# Variants of a minibinder against a Microcystis SPOR domain-containing protein

The binder covers a patch of a SPOR domain-containing protein from Microcystis, made of glycine-bearing strands, neighbouring loops and one side of a helix. This surface offers exposed backbone, aromatic rings, several arginines and a group of acidic side chains.

Target sequence: MKKTILILWFLLGIPVIARAEQWGVVFGGDRDINEAQYEINRAKKNRPPYSSAVLFYRSGWYRSVILFQGKKEAQAALTNIHNQLRQGSYVVNVDDWCPNWQSNRVTSNKISFYRCL

Starting binder, a helical design of 80 residues: SQRDQRYLEEAQESYREAMRLLREQGLEQQAQALQQEGERLLRNFRNSPPGPPRFAGMSHFASRLDELAEQLRERRRQQQ

The predicted pose of the binder on its target:
């Protein structure tokens, strides 16, 4: 049954994309986009680096977030992020927290962020 | 600086609003925990060298407070 459904999708030319929910750890929040970008740079300069650090604009704040492949990975990283970057960091389901975020990338003054509704 | 003072005032307003909503809704344990975290962050701020990194912890705290206040307002609306 599942193999038949998969074959039909290929025949229609629709790409089959396995999509997991995106999870992240919010480790910063700034009113000023330049201060928020500083937090992103700080995370990427960490040893080991948090290379997936990105900005979201949500509810009037530029929020610094490290993306993870799943909830377990985000939760497992939380103790290290608390110690290395900021106490009070917290886990979010990014797809719930910032709906349709992948479609809403914005660049302002050479700084990119995802705009949340 | 003037920007720094304005920033602290906005954080204090976010703190007062979140605390008011927690206590209004009877969430005293959470209010006490939030107060202890706020006092710790304020001490760390006062003991930090001047400069932009000094505000980063307080800024993140204020952003969390604003998100908490929104959640508490939504909770109150659903109970009316």
């Amino acid at each position: 049954m599942k193999k038949t459904i998969l074959i039909l999708w290929f025949l229609l030319g629709i790409p089959v994309i396995a999509r997991a929910e995106q999870w992240g750890v919010v480790f910063g929040g700034d009113r000023d986009i330049n201060e928020a970008q500083y937090e992103i740079n700080r995370a990427k300069k960490n040893r080991p680096p948090y290379s997936s650090a990105v900005l979201f604009y949500r509810s009037g704040w530029y929020r610094s977030v490290i993306l993870f492949q799943g909830k377990k990975e985000a939760q497992a990283a939380l103790t290290n992020i608390h110690n290395q970057l900021r106490q009070g960091s917290y886990v979010v389901n990014v797809d719930d927290w910032c709906p349709n975020w992948q479609s809403n990338r914005v660049t302002s003054n050479k700084i990119s962020f995802y705009r949340c509704l | 600086s003037q920007r720094d003072q304005r920033y602290l005032e906005e954080a204090q307003e976010s703190y007062r609003e979140a605390m008011r909503l927690l206590r209004e809704q009877g969430l005293e344990q959470q209010a006490q925990a939030l107060q202890q975290e706020g006092e710790r962050l304020l001490r760390n701020f006062r003991n930090s060298p001047p400069g932009p990194p000094r505000f980063a912890g307080m800024s993140h705290f204020a952003s969390r407070l604003d998100e908490l206040a929104e959640q508490l307002r939504e909770r109150r609306r659903q109970q009316q």

All structures and binding effects described here are computed, not measured. Each variant is built on and compared with the reference, the best design up to that point. Mutations are always in the binder.

1. The first variant combines H60S and E67D in helix 3. H60 lies against target V26, F27, G28 and R86 and hydrogen-bonds to the target's backbone, while E67 forms salt bridges with target R58 and R63 and contacts W97. Set against the reference, the variant is predicted to be far inferior in binding. No reliable binding arrangement emerges. Both side chains shrink, and their effects cannot be separated here.

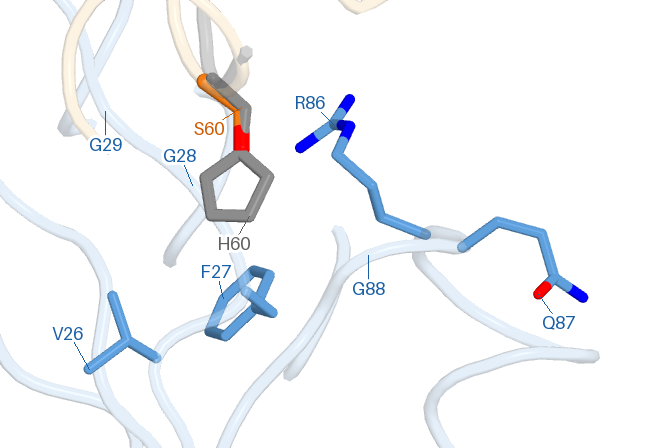
H60S overlaid on the reference pose near target V26 to G29 and R86 to G88, with the old side chain gray, the new one orange and target residues blue. Here and below, any dashes link polar atoms that lie close in one sampled model; the text follows the consensus of the predictions, so the two can differ.

2. G57P replaces a helix 3 glycine that only grazes target R86. Predicted binding rises, and the variant becomes the reference. P57 rests against target R86, and binder Y7 gains packing and a hydrogen bond with target D30. The proline ring probably adds contact surface and may also restrain the local backbone.

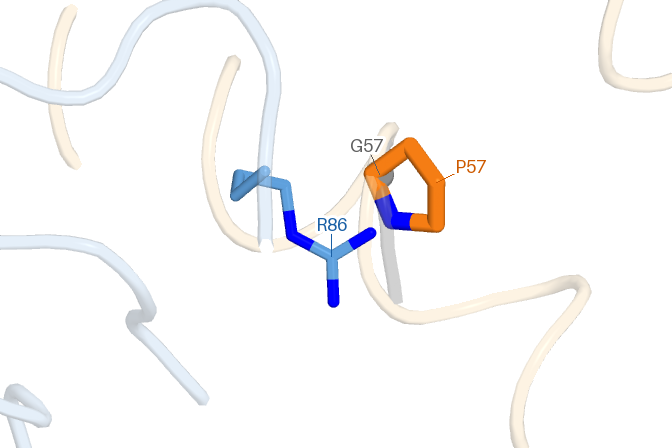
G57P beside target R86.

3. E37V changes a helix 2 residue in marginal contact with target G88, and E67K changes the partner of target R58 and R63. The pair likely loses heavily on predicted binding. The binder cannot be placed with confidence. A lysine facing two arginines suggests repulsion, although a contribution from E37V is not excluded.

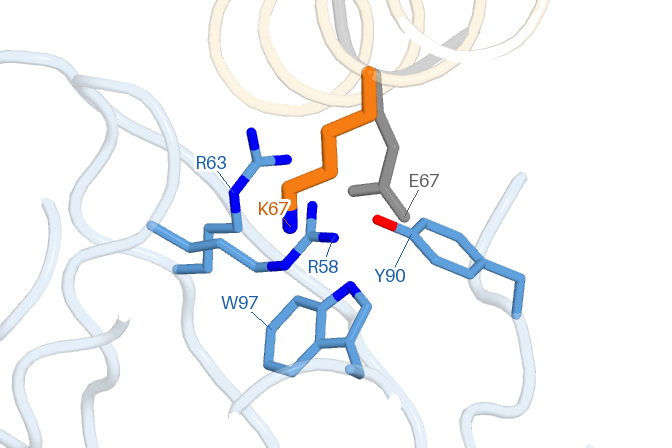
E67K overlaid on the reference pose near target R58, R63, Y90 and W97.

4. H60Q exchanges the ring lying across target V26 to G28, R86 and Y90 for an amide. Much of the predicted affinity is lost, and the modelled complex is uncertain. Glutamine can still form hydrogen bonds, but its flexible chain may fit this stretch of backbone poorly.

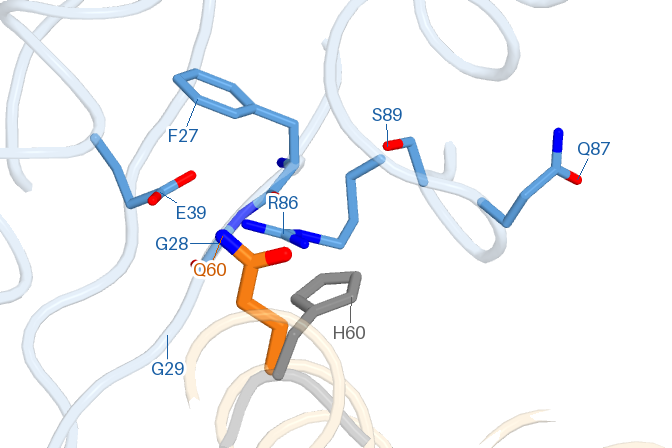
H60Q overlaid on the reference pose near target F27, G28, G29 and R86.

5. S63K lengthens a helix 3 residue that sits against target G29 and W61 and has a backbone hydrogen bond with target R63. Computed binding is far inferior to that of the reference, with no dependable pose. The space probably cannot hold a lysine, whose charge would also lie near target R63.

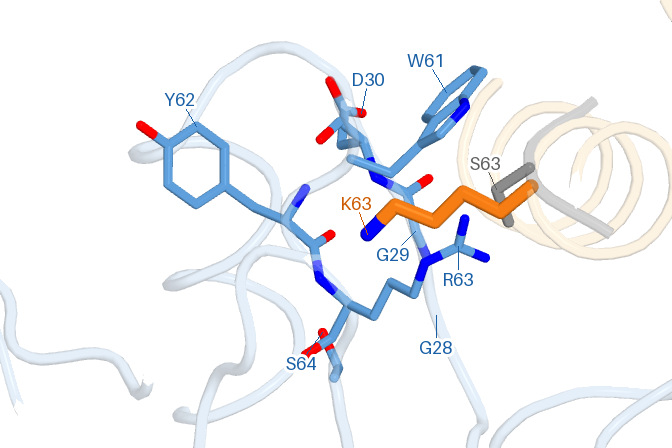
S63K overlaid on the reference pose near target G29, D30, W61 and R63.

6. D66I replaces a helix 3 aspartate that forms a salt bridge with target R31 and both touches and hydrogen-bonds to target W61. Predicted binding drops sharply, and the binder finds no clear placement. Isoleucine can supply neither polar interaction, which plausibly explains the loss.

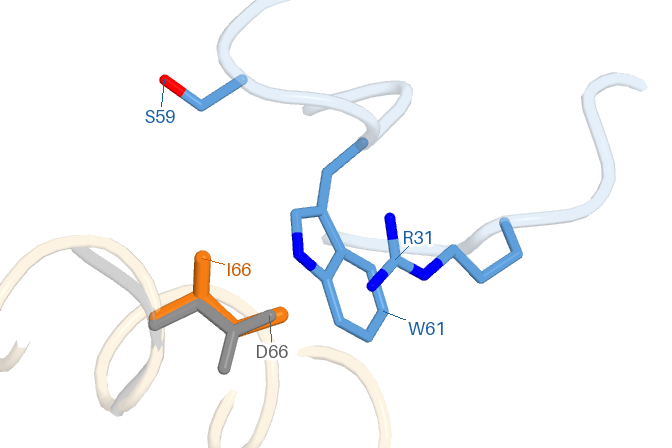
D66I overlaid on the reference pose near target R31, S59 and W61.

7. D66N turns the same partner of target R31 and W61 into a neutral amide of similar size. It likely loses by a wide margin on computed binding. The binder adopts a different pose, with N66 against target Y90. Since the shape hardly changes, the negative charge appears important for the original arrangement.

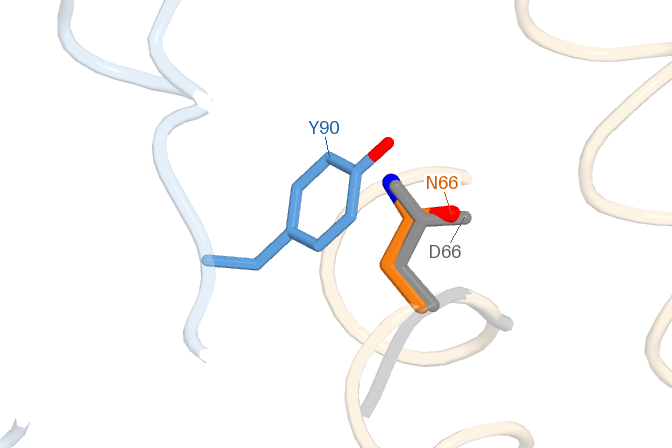
D66N near target Y90, with the reference binder overlaid on the variant's pose.

8. S63F puts an aromatic ring where serine meets target G29 and W61. A large loss of affinity is predicted, and no convincing complex forms. Lysine and phenylalanine differ in chemistry yet fare alike here, which points to crowding as the shared cause.

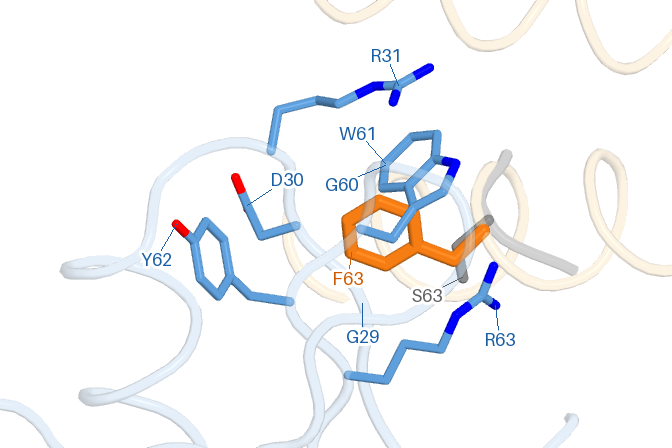
S63F overlaid on the reference pose near target G29, R31, W61 and R63.

9. R3N replaces the helix 1 arginine that pairs with target E35. The variant's modelled binding is far inferior, and its position on the target is unresolved. Asparagine lacks both the reach and the charge for that salt bridge, which may help to secure helix 1.

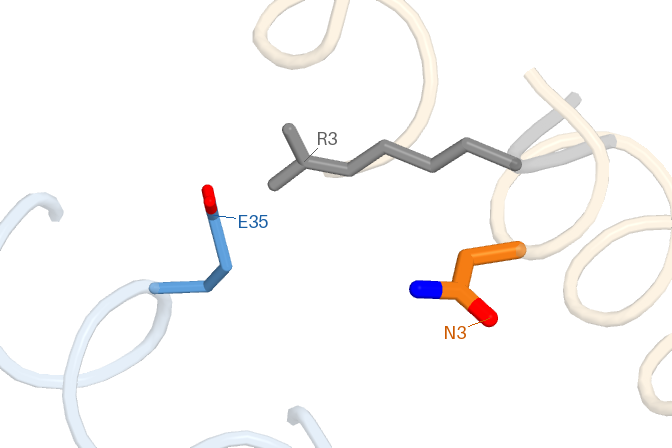
R3N overlaid on the reference pose near target E35.

10. S59Y and H60T alter neighbours in helix 3. Binder S59 hydrogen-bonds to target D30 and the G29 backbone, while H60 covers the adjoining strand. Predicted binding falls steeply, leaving no trustworthy pose. Tyrosine may be too bulky and branched threonine may fit the strand badly, but neither is tested alone.

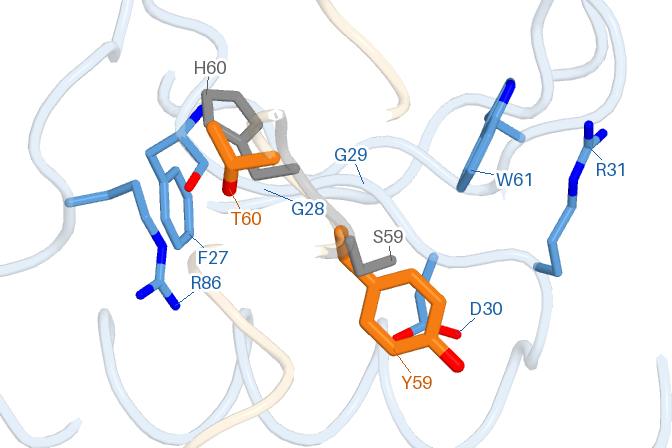
S59Y and H60T overlaid on the reference pose near target F27 to R31, W61 and R86.

11. P52Y changes a helix 3 proline that brushes target E35, and S59V removes the hydroxyl beside target G29 and D30. Together they likely lose a great deal of predicted binding. No well-defined complex results. Valine's branching could crowd the target backbone, though the tyrosine could also be responsible.

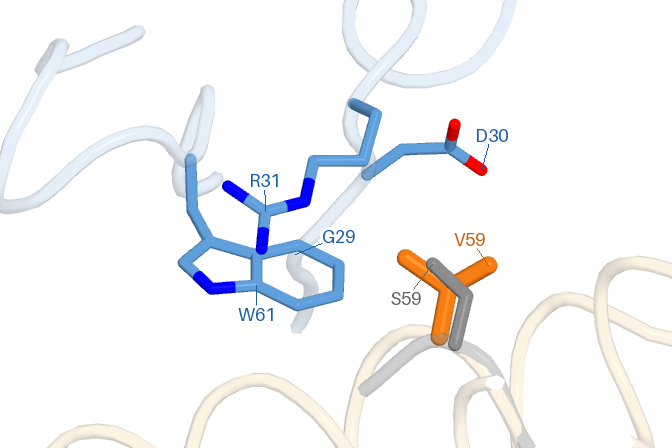
S59V overlaid on the reference pose near target G29, D30, R31 and W61.

12. A56T enlarges a helix 3 alanine in light contact with target E39 and R86. Predicted affinity is greatly reduced. T56 lies against target E39, and binder E67 loses its hydrogen bond to target Y90. These modest contact changes do not explain so large an effect.

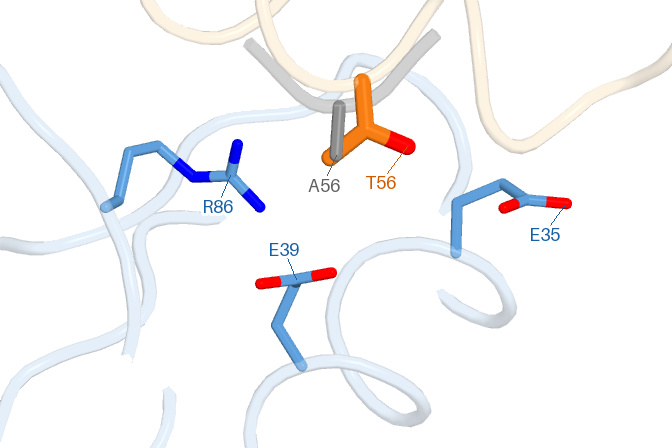
A56T beside target E35, E39 and R86.

13. D66L substitutes leucine for the aspartate held by target R31 and W61. Its computed binding proves far inferior, without a credible pose. Leucine suits helices better than isoleucine or asparagine does, so the missing carboxylate is the simplest explanation for all three results.

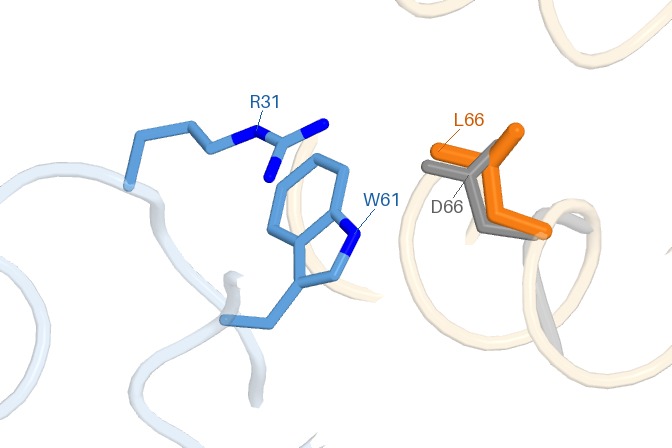
D66L overlaid on the reference pose near target R31 and W61.

14. E13R reverses a helix 1 charge that has no persistent target contact, and E67D shortens the acid that engages target R58, R63, Y90 and W97. Predicted binding rises, and both mutations pass into the reference. D67 keeps both salt bridges but gives up the hydrogen bonds to target Y90 and W97. Binder E10 now packs against target R31, while binder S63 loses its backbone hydrogen bond with target R63. The contacts do not clearly explain the gain, and neither mutation can be credited alone.

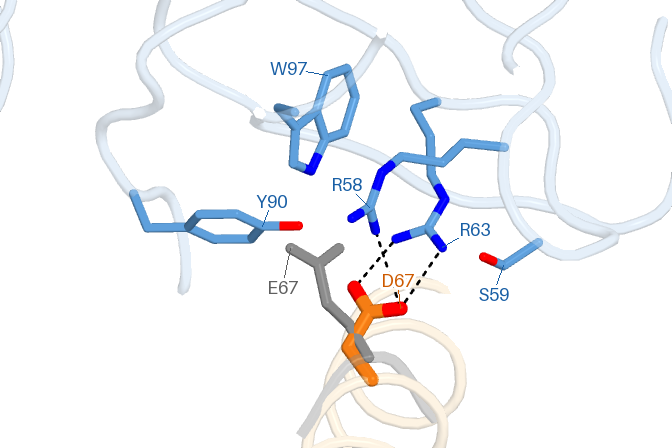
E67D beside target R58, S59, R63, Y90 and W97.

15. H60S, now the only change, removes the ring that contacts target V26 to G28, R86, G88 and Y90. It likely loses badly on modelled binding, and the binder has no settled position. Serine presumably leaves much of this surface uncovered, so H60S could also account for the result of variant 1.

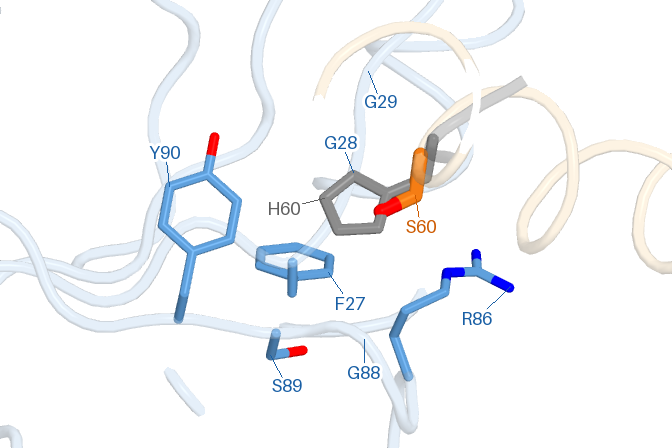
H60S overlaid on the reference pose near target F27 to G29, R86, G88 and Y90.

16. P52R places a long, positive side chain where proline scarcely reaches target E35. Predicted affinity is gained, and the variant becomes the reference. R52 forms salt bridges with target D30, E35 and E39 and lies against Y38, and binder F55 now meets target E35. Pairing with this acidic cluster apparently outweighs the nearby like charge of target R86 and the loss of binder Y7's contacts with target D30 and binder E10's packing against target R31.

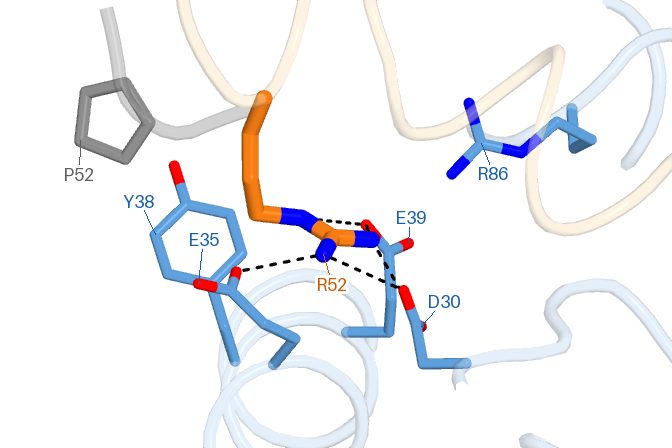
P52R beside target D30, E35, Y38, E39 and R86.

17. S59A removes a hydroxyl bonded to the backbone of target G29, and H60D puts an acid in place of the ring spanning target V26 to G28, R86, G88 and Y90. The pair likely ties on predicted binding, and the reference is retained. A59 touches target D30, while D60 keeps contact with target G28 and R86 and the backbone-to-backbone hydrogen bond with G29. Binder R3 gains a salt bridge with target D32, and binder Y7 regains target D30 as R52 loses that partner and some packing. Attraction between D60 and target R86 may compensate for the ring in a way the neutral replacements cannot, although H60D is not tested alone.

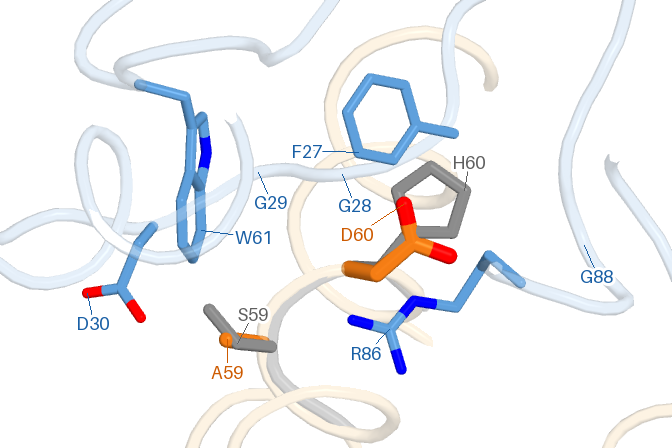
S59A and H60D beside target F27 to D30, W61, R86 and G88.

18. S59E lengthens the residue bonded to target G29, and A62W enlarges a helix 3 alanine resting on target W61. A great deal of computed affinity is lost, and no reliable pose remains. Either side chain could crowd the interface, and glutamate may also be repelled by target D30.

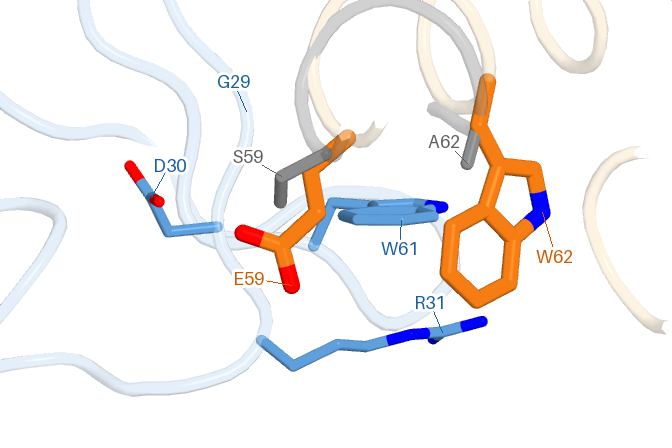
S59E and A62W overlaid on the reference pose near target G29, D30, R31 and W61.

The best design overall is variant 16, which carries E13R, P52R, G57P and E67D. It is predicted to bind far better than the starting design, and its interface is modelled with confidence.

Final sequence: SQRDQRYLEEAQRSYREAMRLLREQGLEQQAQALQQEGERLLRNFRNSPPGRPRFAPMSHFASRLDDLAEQLRERRRQQQ

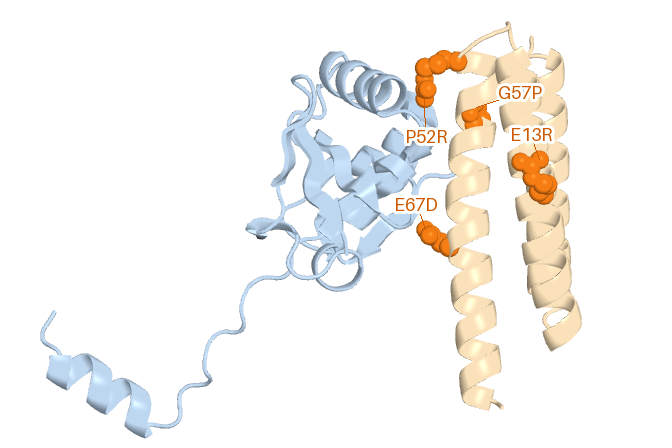
The final complex, with the target pale blue, the binder pale orange and the side chains that differ from the start shown as orange spheres.

The predictions favor a binder that lays helix 3 closely over the target's strands and matches the charges around them. Binder position 66 needs its aspartate facing target R31 and W61, and position 67 suits an acid of either length facing target R58 and R63. Arginine at position 52 engages target D30, E35 and E39. From helix 1, binder R3 and E10 add salt bridges with target E35 and R31, respectively.

At the centre, the models favor histidine at binder position 60 over target V26 to G29, with aspartate a comparable alternative seen only alongside S59A, and proline at position 57 against target R86. Small side chains are preferred nearby: alanine at 56, serine at 63 and, on the evidence of paired mutations only, serine or alanine at 59 and alanine at 62. The changes to avoid are added bulk at these close positions, neutral residues at 66, serine or glutamine at 60, loss of the arginine at 3 and, probably, a positive charge at 67.